# Interface substitutions in a minibinder against a DUF469 protein

A tryptophan in a loop near the C terminus marks one side of the site examined on the target, a DUF469 domain-containing protein from Betaproteobacteria. From there the surface runs across strands rich in glycine and aromatic residues to a helix bearing both acidic and aliphatic side chains.

Target sequence: MSLRNPNSPHRLSRLKSRQRKKMRVGEFRELGFHLIALLHDGVDSEALLDAWLIQVDEAGISFGGHFDGAGKLEGVAFPVGEVKISDELRLQLLAWLQARAEVKSVEGGELIDLWHSR

Starting minibinder, 91 residues: HSERFAEYHDLFVRDENGEEHYIGSTVRRFKIGEIIEQRIIVVESEEELEEAKRLLRDVFGEDVDINVIRAGGSIIIFAKDVEIYPRPAPR

Predicted starting complex, target first:
């Protein structure tokens, strides 16, 4: 069986900083969030997709997902460099989507550990 | 819209014989001609999920680190230390 909680305080106290970084635990956890954006009928959905992906790039992170071309954009925002995804950044990005005229609704998940989800 | 970026991608793994196998897709922004690092694979069904897992384990070993994220209608695979080859796809 794999470890149930690689982020337990006891386990973390036994690791050096370099080990925690390699394992993506403790202060080096990689957090991301899932989202679903529903679009209004008849909007320029490709323009929204382009703008969203550029907004994510400008925030210093990435997004990978699925777009059905008709009105549903969904996926996961995740870190790719030194910028971590805080709850503040999550809320800013979700608010950015909600403010778009093309967007009917946005449903955002809580921050999750992308590697050690449990 | 510039030709410098692509957003729609089909994703492939290569087996030991160099043959490529489709494993899923992403909508993600890549700069054409830059280093491509792929960690996310989207599949559209549980059948596709099981096939993708089989391919990843066949190519990268039974202990390949896979996390599956199910939310809404998407099945999203987050895989560590894999080599995935994205190719731009038309929408």
């Amino acid at each position: 069986m794999s470890l149930r909680n690689p982020n337990s305080p006891h386990r973390l106290s036994r690791l050096k900083s370099r080990q925690r970084k390699k394992m993506r635990v403790g202060e080096f956890r990689e957090l991301g969030f899932h989202l679903i954006a529903l679009l209004h009928d008849g909007v320029d959905s490709e323009a929204l997709l382009d703008a969203w992906l550029i907004q994510v790039d400008e925030a210093g992170i990435s997004f990978g997902g699925h777009f059905d071309g008709a009105g549903k954009l969904e996926g996961v925002a995740f870190p790719v460099g030194e910028v971590k995804i805080s709850d503040e950044l999550r809320l800013q990005l979700l608010a950015w989507l909600q403010a778009r005229a093309e967007v009917k609704s946005v449903e955002g998940g809580e921050l999750i550990d992308l590697w050690h989800s449990r | 819209h510039s030709e410098r970026f692509a957003e729609y991608h089909d994703l492939f793994v290569r087996d030991e014989n160099g043959e490529e196998h489709y494993i899923g897709s992403t909508v993600r922004r890549f700069k054409i001609g830059e280093i491509i690092e792929q960690r996310i694979i989207v599949v559209e069904s549980e059948e596709e999920l099981e096939e993708a897992k089989r391919l990843l384990r066949d190519v990268f070993g039974e202990d390949v680190d896979i996390n599956v994220i199910r939310a809404g209608g998407s099945i999203i695979i987050f895989a560590k230390d894999v080599e995935i080859y994205p190719r731009p796809a038309p929408r």

All complexes described here are models, and the binding outcomes are predicted from them rather than measured. Each variant is made from the running best and compared with it, and substitutions always refer to the binder.

## The tryptophan loop and the acidic helix

N67Y replaces an asparagine in binder strand 4 that hydrogen bonds to target Ser117 and the backbone of target Leu114. Computed binding goes down sharply. The model cannot place this variant reliably, so its contacts are unknown, but a bulky ring may not fit where a short amide meets the loop.

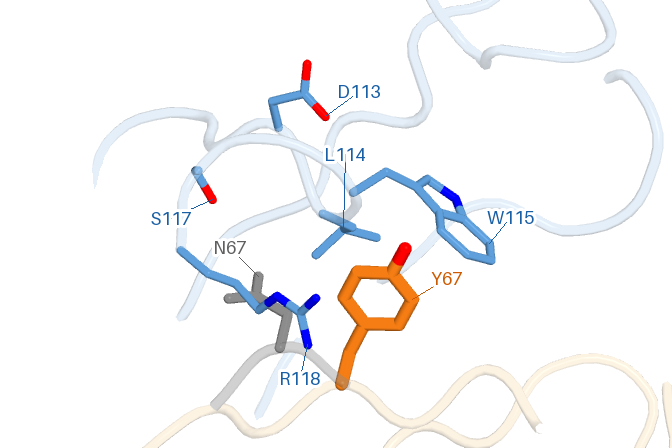
N67Y near target Leu114, Trp115 and Ser117, with the old side chain gray, the new one orange and target residues blue. Throughout, dashed lines are the polar contacts of just the one model drawn; the text goes by what most predictions agree on, which may be fewer bonds.

R29I alters a binder loop arginine that lies against target Leu53 and Ile54 and forms a salt bridge with Asp57. The variant ranks far worse. Isoleucine contacts target Leu53, Ser62 and Phe63, and the binder shifts position, suggesting that the long, charged side chain helps locate it on the helix.

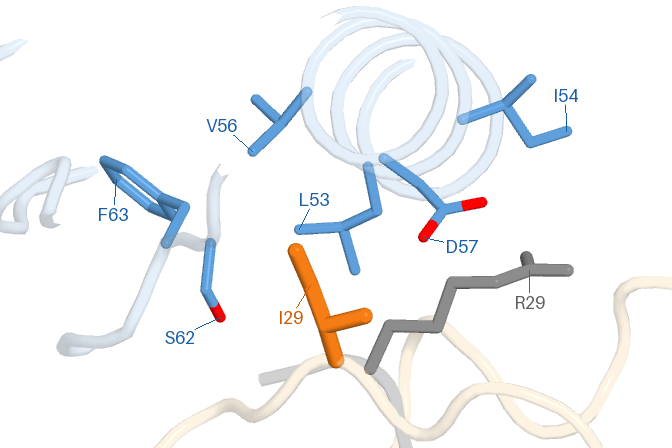
R29I with target Leu53, Ile54, Asp57, Ser62 and Phe63.

## The sheet face and the neighboring helix

In binder strand 5, I76Y changes a residue resting on target Gly75 and Val76. It ranks better and becomes the running best. Tyrosine keeps both contacts and reaches target His34, while binder Asp65 gains a salt bridge to target Arg24. Broader coverage of the sheet may contribute, together with such adjustments elsewhere.

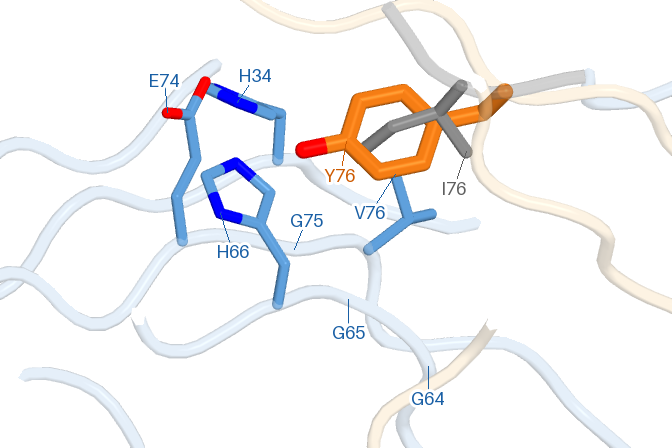
I76Y beside target His34, Gly75 and Val76.

E7R reverses the charge of a binder loop glutamate that touches target Asp50 and Leu53 and lies near the negative charges of both Glu46 and Asp50. Computed binding is essentially unchanged, and the substitution is not kept. Arginine forms a salt bridge with target Glu46; the contacts do not explain why this brings no benefit.

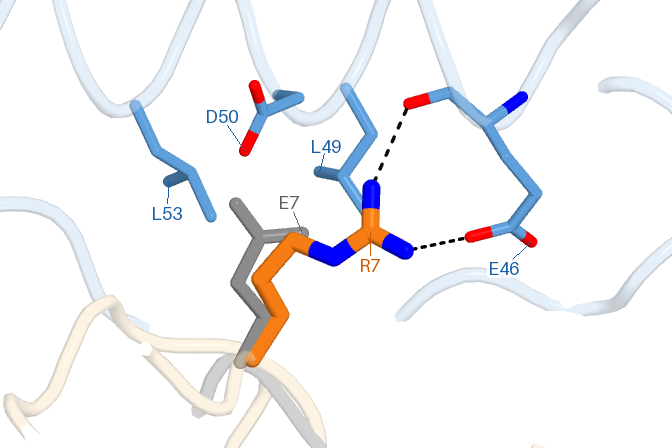
E7R with target Glu46, Leu49, Asp50 and Leu53.

R29L puts leucine in place of the arginine that spans target Leu53, Ile54 and Asp57. This variant is inferior by the score. Leucine touches target Leu53 and Asp57 but cannot pair with the carboxylate. Both aliphatic replacements lose that salt bridge, making it a likely shared cause.

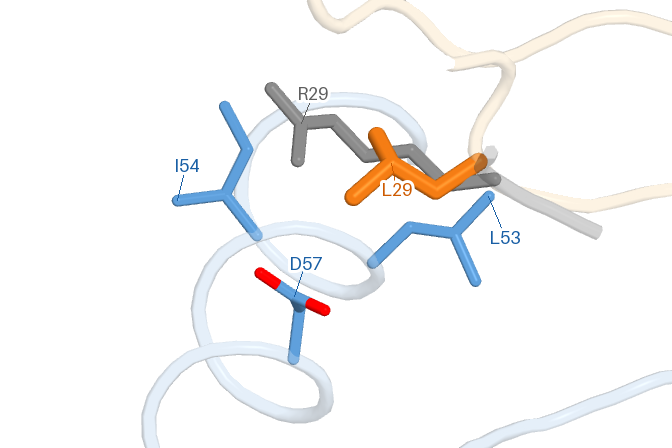
R29L near target Leu53, Ile54 and Asp57.

F78Y adds a hydroxyl to the binder strand 5 ring that sits among target Val76, Phe78, Leu114 and Trp115. Computed binding goes up, and F78Y joins I76Y in the running best. Tyrosine retains the last three contacts and hydrogen bonds to target Glu30. Binder Arg29, Asn67 and Tyr76 also gain polar contacts, so the benefit may reflect several adjustments particular to this background.

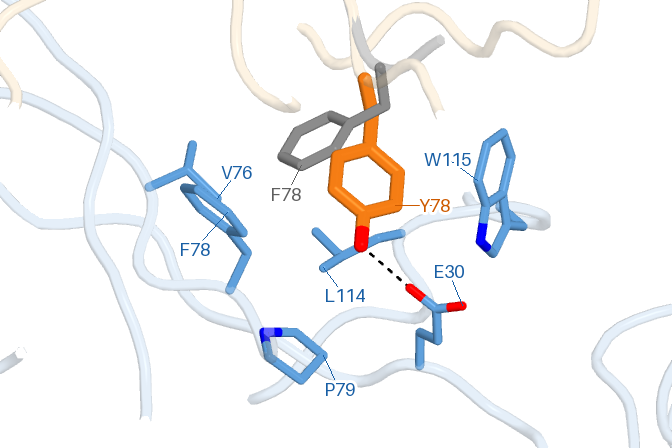
F78Y among target Glu30, Phe78, Leu114 and Trp115.

## The strand edge and the aromatic patch

V27A shortens a binder strand 2 residue that contacts target Leu49, Gly65 and His66 and shares a backbone hydrogen bond with Gly65. The variant ranks worse. Alanine preserves that bond and the contact with target His66 but loses the other packing, which suggests that the side chain matters alongside strand pairing.

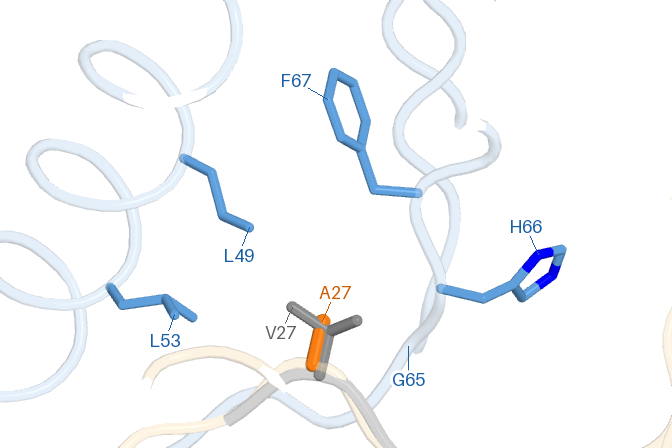
V27A beside target Leu49, Gly65 and His66.

I69V+Y78Q+R91K alters binder Ile69, which rests on target Leu114; binder Tyr78, which engages target Glu30, Phe78, Leu114 and Trp115; and the binder's terminal Arg91, which grazes target Phe67. Computed binding goes down steeply. Gln78 retains only target Trp115 and Val69 makes little contact, although Lys91 pairs with target Glu46. Lost hydrophobic packing is a plausible cause, but no single substitution can be blamed.

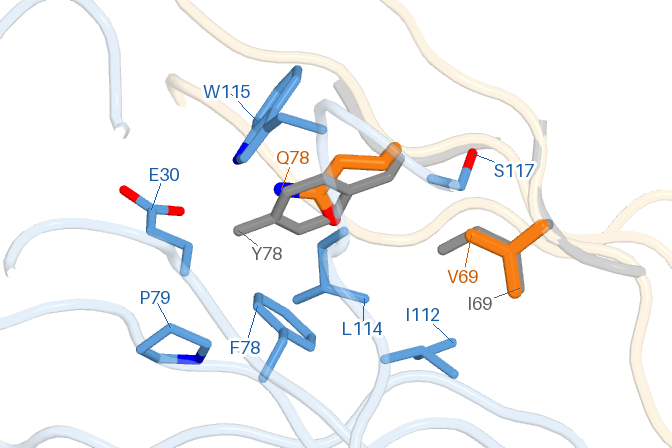
Y78Q and I69V with target Glu30, Phe78, Ile112, Leu114 and Trp115.

A79I enlarges a binder strand 5 residue at the fringe of target Trp115. The variant ranks about level with the running best and is set aside. Isoleucine remains just as peripheral, probably because its added bulk is not directed at the target.

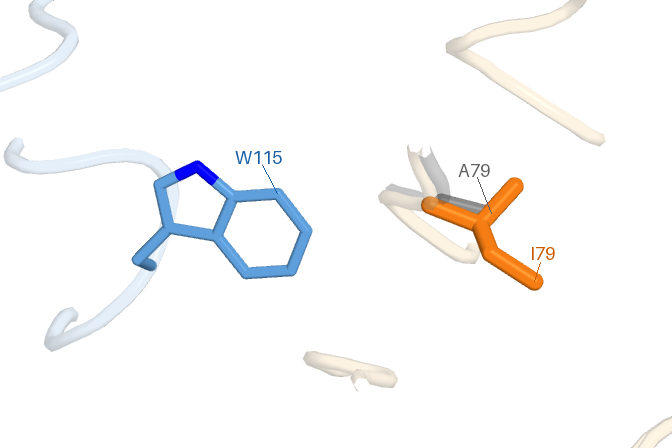
A79I near target Trp115.

R28S+R39A+I40M changes a binder loop and strand 3. Beforehand, Arg28 hydrogen bonds to target Ser62, Arg39 contacts target Phe78, Val80 and the Pro79 backbone, and Ile40 covers target Gly64, Val76 and Phe78. The combination is superior by the score, and all three substitutions are carried forward.

Binder Ser28 now bonds to the backbone of target Phe63, Met40 keeps the partners of isoleucine, and Ala39 largely withdraws. Nearby, binder Thr26 gains a bond to the target Gly65 backbone, and binder Gln38 settles against target Phe78. Removing two long side chains may let the strands fit more closely, though the individual contributions are unresolved.

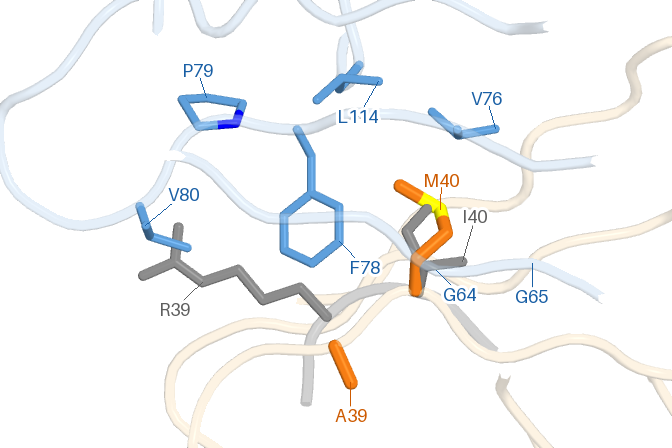
I40M and R39A with target Gly64, Val76, Phe78, Pro79 and Val80.

Y78F removes the hydroxyl through which binder Tyr78 bonds to target Glu30. Computed binding holds about steady, and tyrosine stays in the running best. Phenylalanine still lies against target Phe78, Leu114 and Trp115. The ring thus appears sufficient here, and the earlier advantage of tyrosine seems to depend on its surroundings.

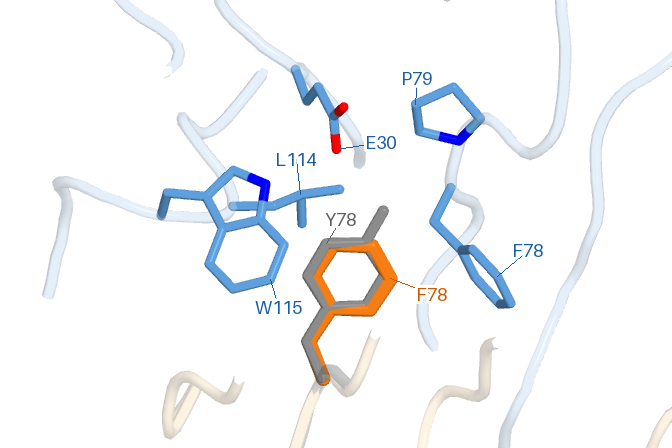
Y78F among target Glu30, Phe78, Leu114 and Trp115.

## The interface rim and the histidine side of the sheet

E7R+Y8L+S74N combines the charge reversal beside the target helix with changes in binder strands 1 and 5. Tyr8 bonds to target Glu46 and touches Leu49 and Phe67, while binder Ser74 bonds to target His66 and Glu74. The variant is comparable by the score and is not retained. Binder Arg7 pairs with target Glu46 and Asp50, but binder Leu8 and Asn74 largely disengage. Gains and losses may cancel, or all may be small.

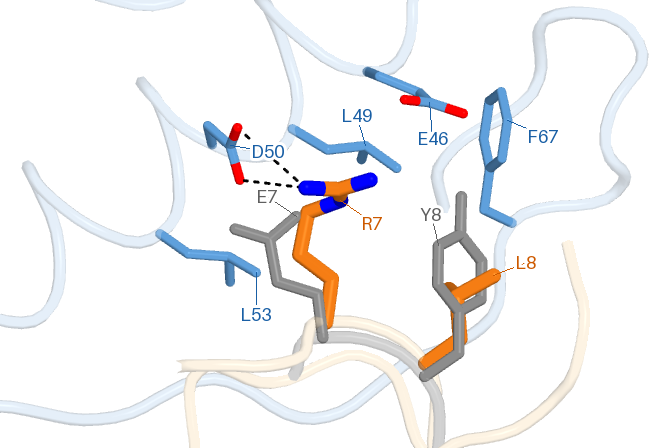
E7R and Y8L near target Glu46, Leu49, Asp50 and Phe67.

I66R introduces a charge in binder strand 4, where isoleucine only brushes target Trp115. The ranking hardly moves, leaving the running best in place. Arginine makes equally little contact, consistent with a position outside the main interface.

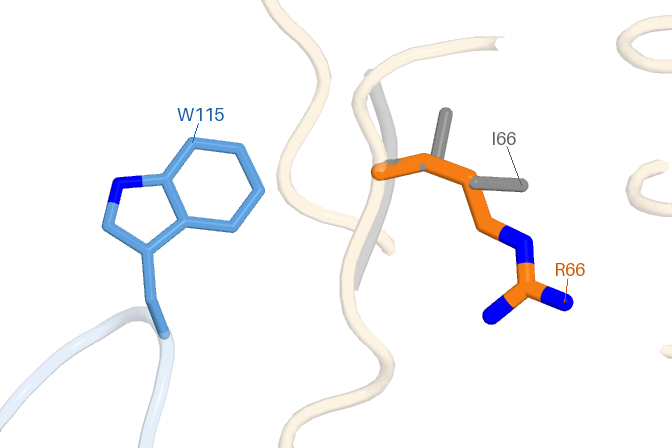
I66R beside target Trp115.

A39I+Y76L+K80T replaces binder Ala39, at the margin of target Phe78; binder Tyr76, on target His34, Gly75 and Val76; and binder Lys80, which pairs with target Glu30 and touches Trp115 near the like charge of Arg24. Computed binding stays much the same, and the set is not adopted. Leu76 keeps only target Val76, Thr80 hydrogen bonds to target Arg24, and binder Ile39 remains marginal. Relief of repulsion may offset the reduced packing, or the ring may be dispensable in this setting.

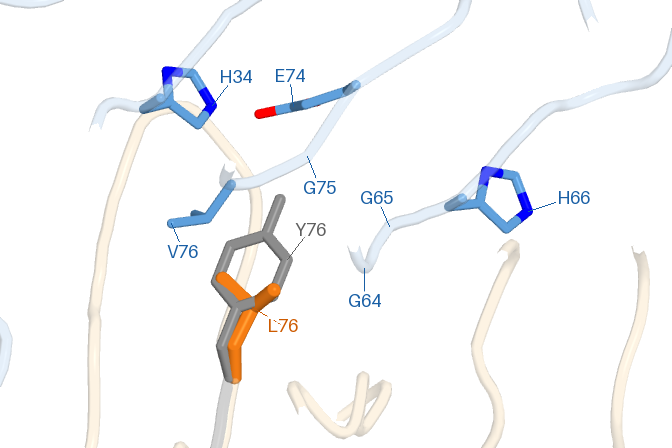
Y76L with target His34, Gly75 and Val76.

V27N+Y76P+R91V alters the valine against target Leu49, Gly65 and His66, the tyrosine spanning target His34, Gly75 and Val76, and the terminal arginine, now paired with target Glu46. This combination ranks worse. Binder Asn27 keeps its contacts and adds a bond to the target Phe67 backbone, but binder Pro76 touches only target Val76, and the terminal salt bridge disappears. Proline lacks a backbone amide hydrogen and could disturb strand 5, although its effect is not isolated.

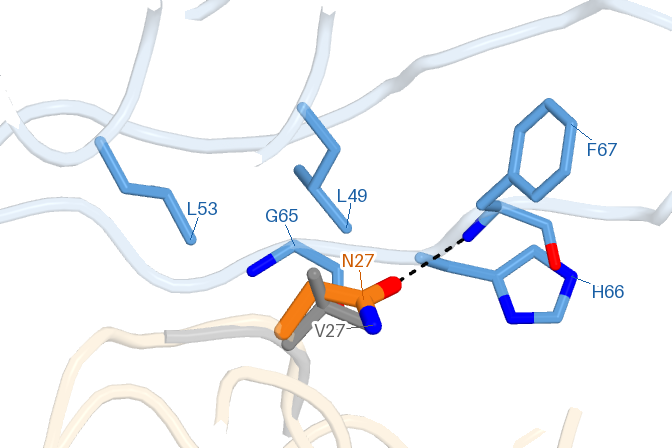
V27N beside target Leu49, Gly65, His66 and Phe67.

E7W places a large aromatic group where glutamate lies along target Leu49, Asp50 and Leu53. The result is a near tie by the score, so glutamate remains. Tryptophan touches the same residues and hydrogen bonds to target Asp50. As with arginine, removing the negative charge brings no evident gain, perhaps because solvent already screens the repulsion.

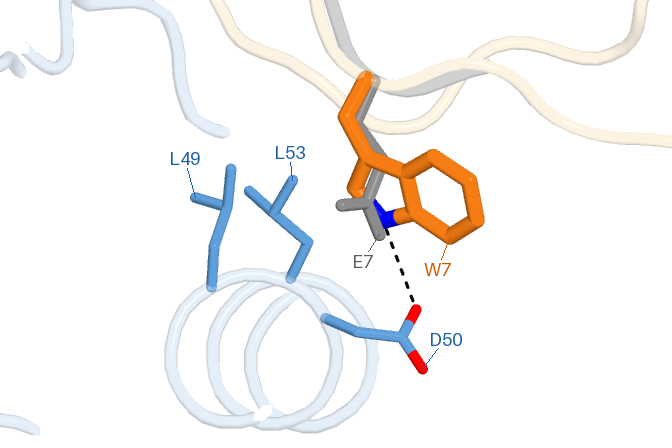
E7W along target Leu49, Asp50 and Leu53.

E7H+H9W+I66M changes that same glutamate, a binder strand 1 histidine without a consistent target partner, and the isoleucine skirting target Trp115. Computed binding shows no clear change, and none of the three is kept. Binder His7 retains the helix packing and bonds to target Asp50, while binder Trp9 and Met66 add no contacts. These positions appear tolerant.

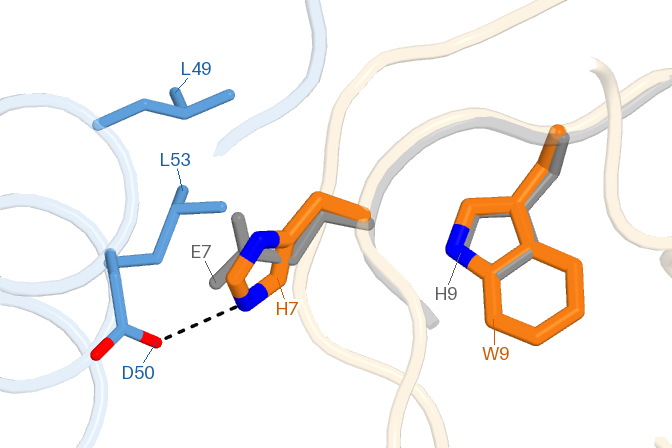
E7H and H9W with target Leu49, Asp50 and Leu53.

Y8I+A71K+Y76F replaces binder Tyr8, which contacts target Glu46, Leu49 and Phe67, and binder Ala71 and Tyr76, which both touch target His34. The variant ranks about equally and is not carried forward. Ile8 retains only target Leu49, Lys71 additionally reaches target Ile112, and Phe76 preserves the ring contacts while adding target Glu74. The hydroxyl at binder position 76 seems unnecessary, though compensation among the substitutions is possible.

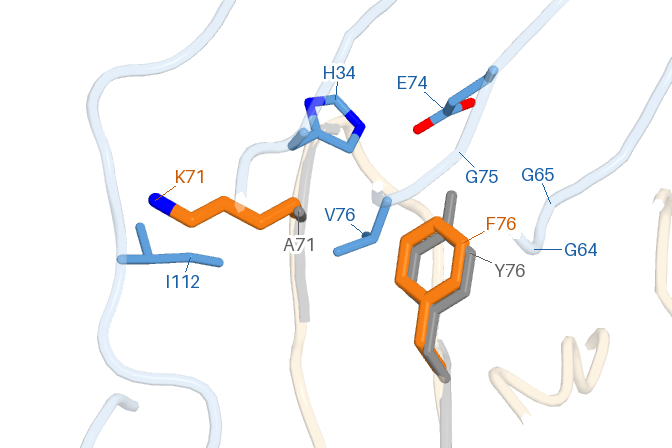
Y76F and A71K near target His34, Glu74, Val76 and Ile112.

## The whole interface

The best design overall carries R28S+R39A+I40M+I76Y+F78Y. It ranks far better than the starting design, and its interface is predicted with confidence.

Final sequence: HSERFAEYHDLFVRDENGEEHYIGSTVSRFKIGEIIEQAMIVVESEEELEEAKRLLRDVFGEDVDINVIRAGGSIYIYAKDVEIYPRPAPR

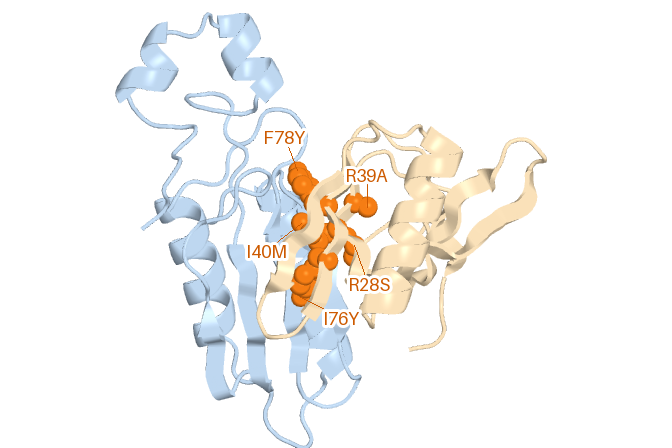
The final complex, with the target pale blue, the binder pale orange and side chains that differ from the start as orange spheres.

The predictions favor a binder that covers the target's sheet with hydrophobic side chains and makes polar contacts on either side. Binder position 78 suits an aromatic ring, tyrosine or phenylalanine, against target Phe78, Leu114 and Trp115. At binder position 76, tyrosine is preferred to isoleucine, although phenylalanine and leucine are tolerated in combination with other changes. Along the strand edge, binder Val27 supplies both backbone pairing and packing, and binder Ser28, Ala39 and Met40 are favored as a group. On the flanks, the models prefer arginine at binder position 29 to reach target Asp57, and a compact asparagine at binder position 67 to meet the backbone of the tryptophan loop.

The predictions argue against aliphatic replacements at binder position 29, a bulky ring at 67 and truncation to alanine at 27. They also disfavor the combinations containing glutamine at 78 or proline at 76. Binder positions 7, 9, 66 and 79 accept the substitutions tried with little change in computed binding, even where a new salt bridge or hydrogen bond forms at position 7.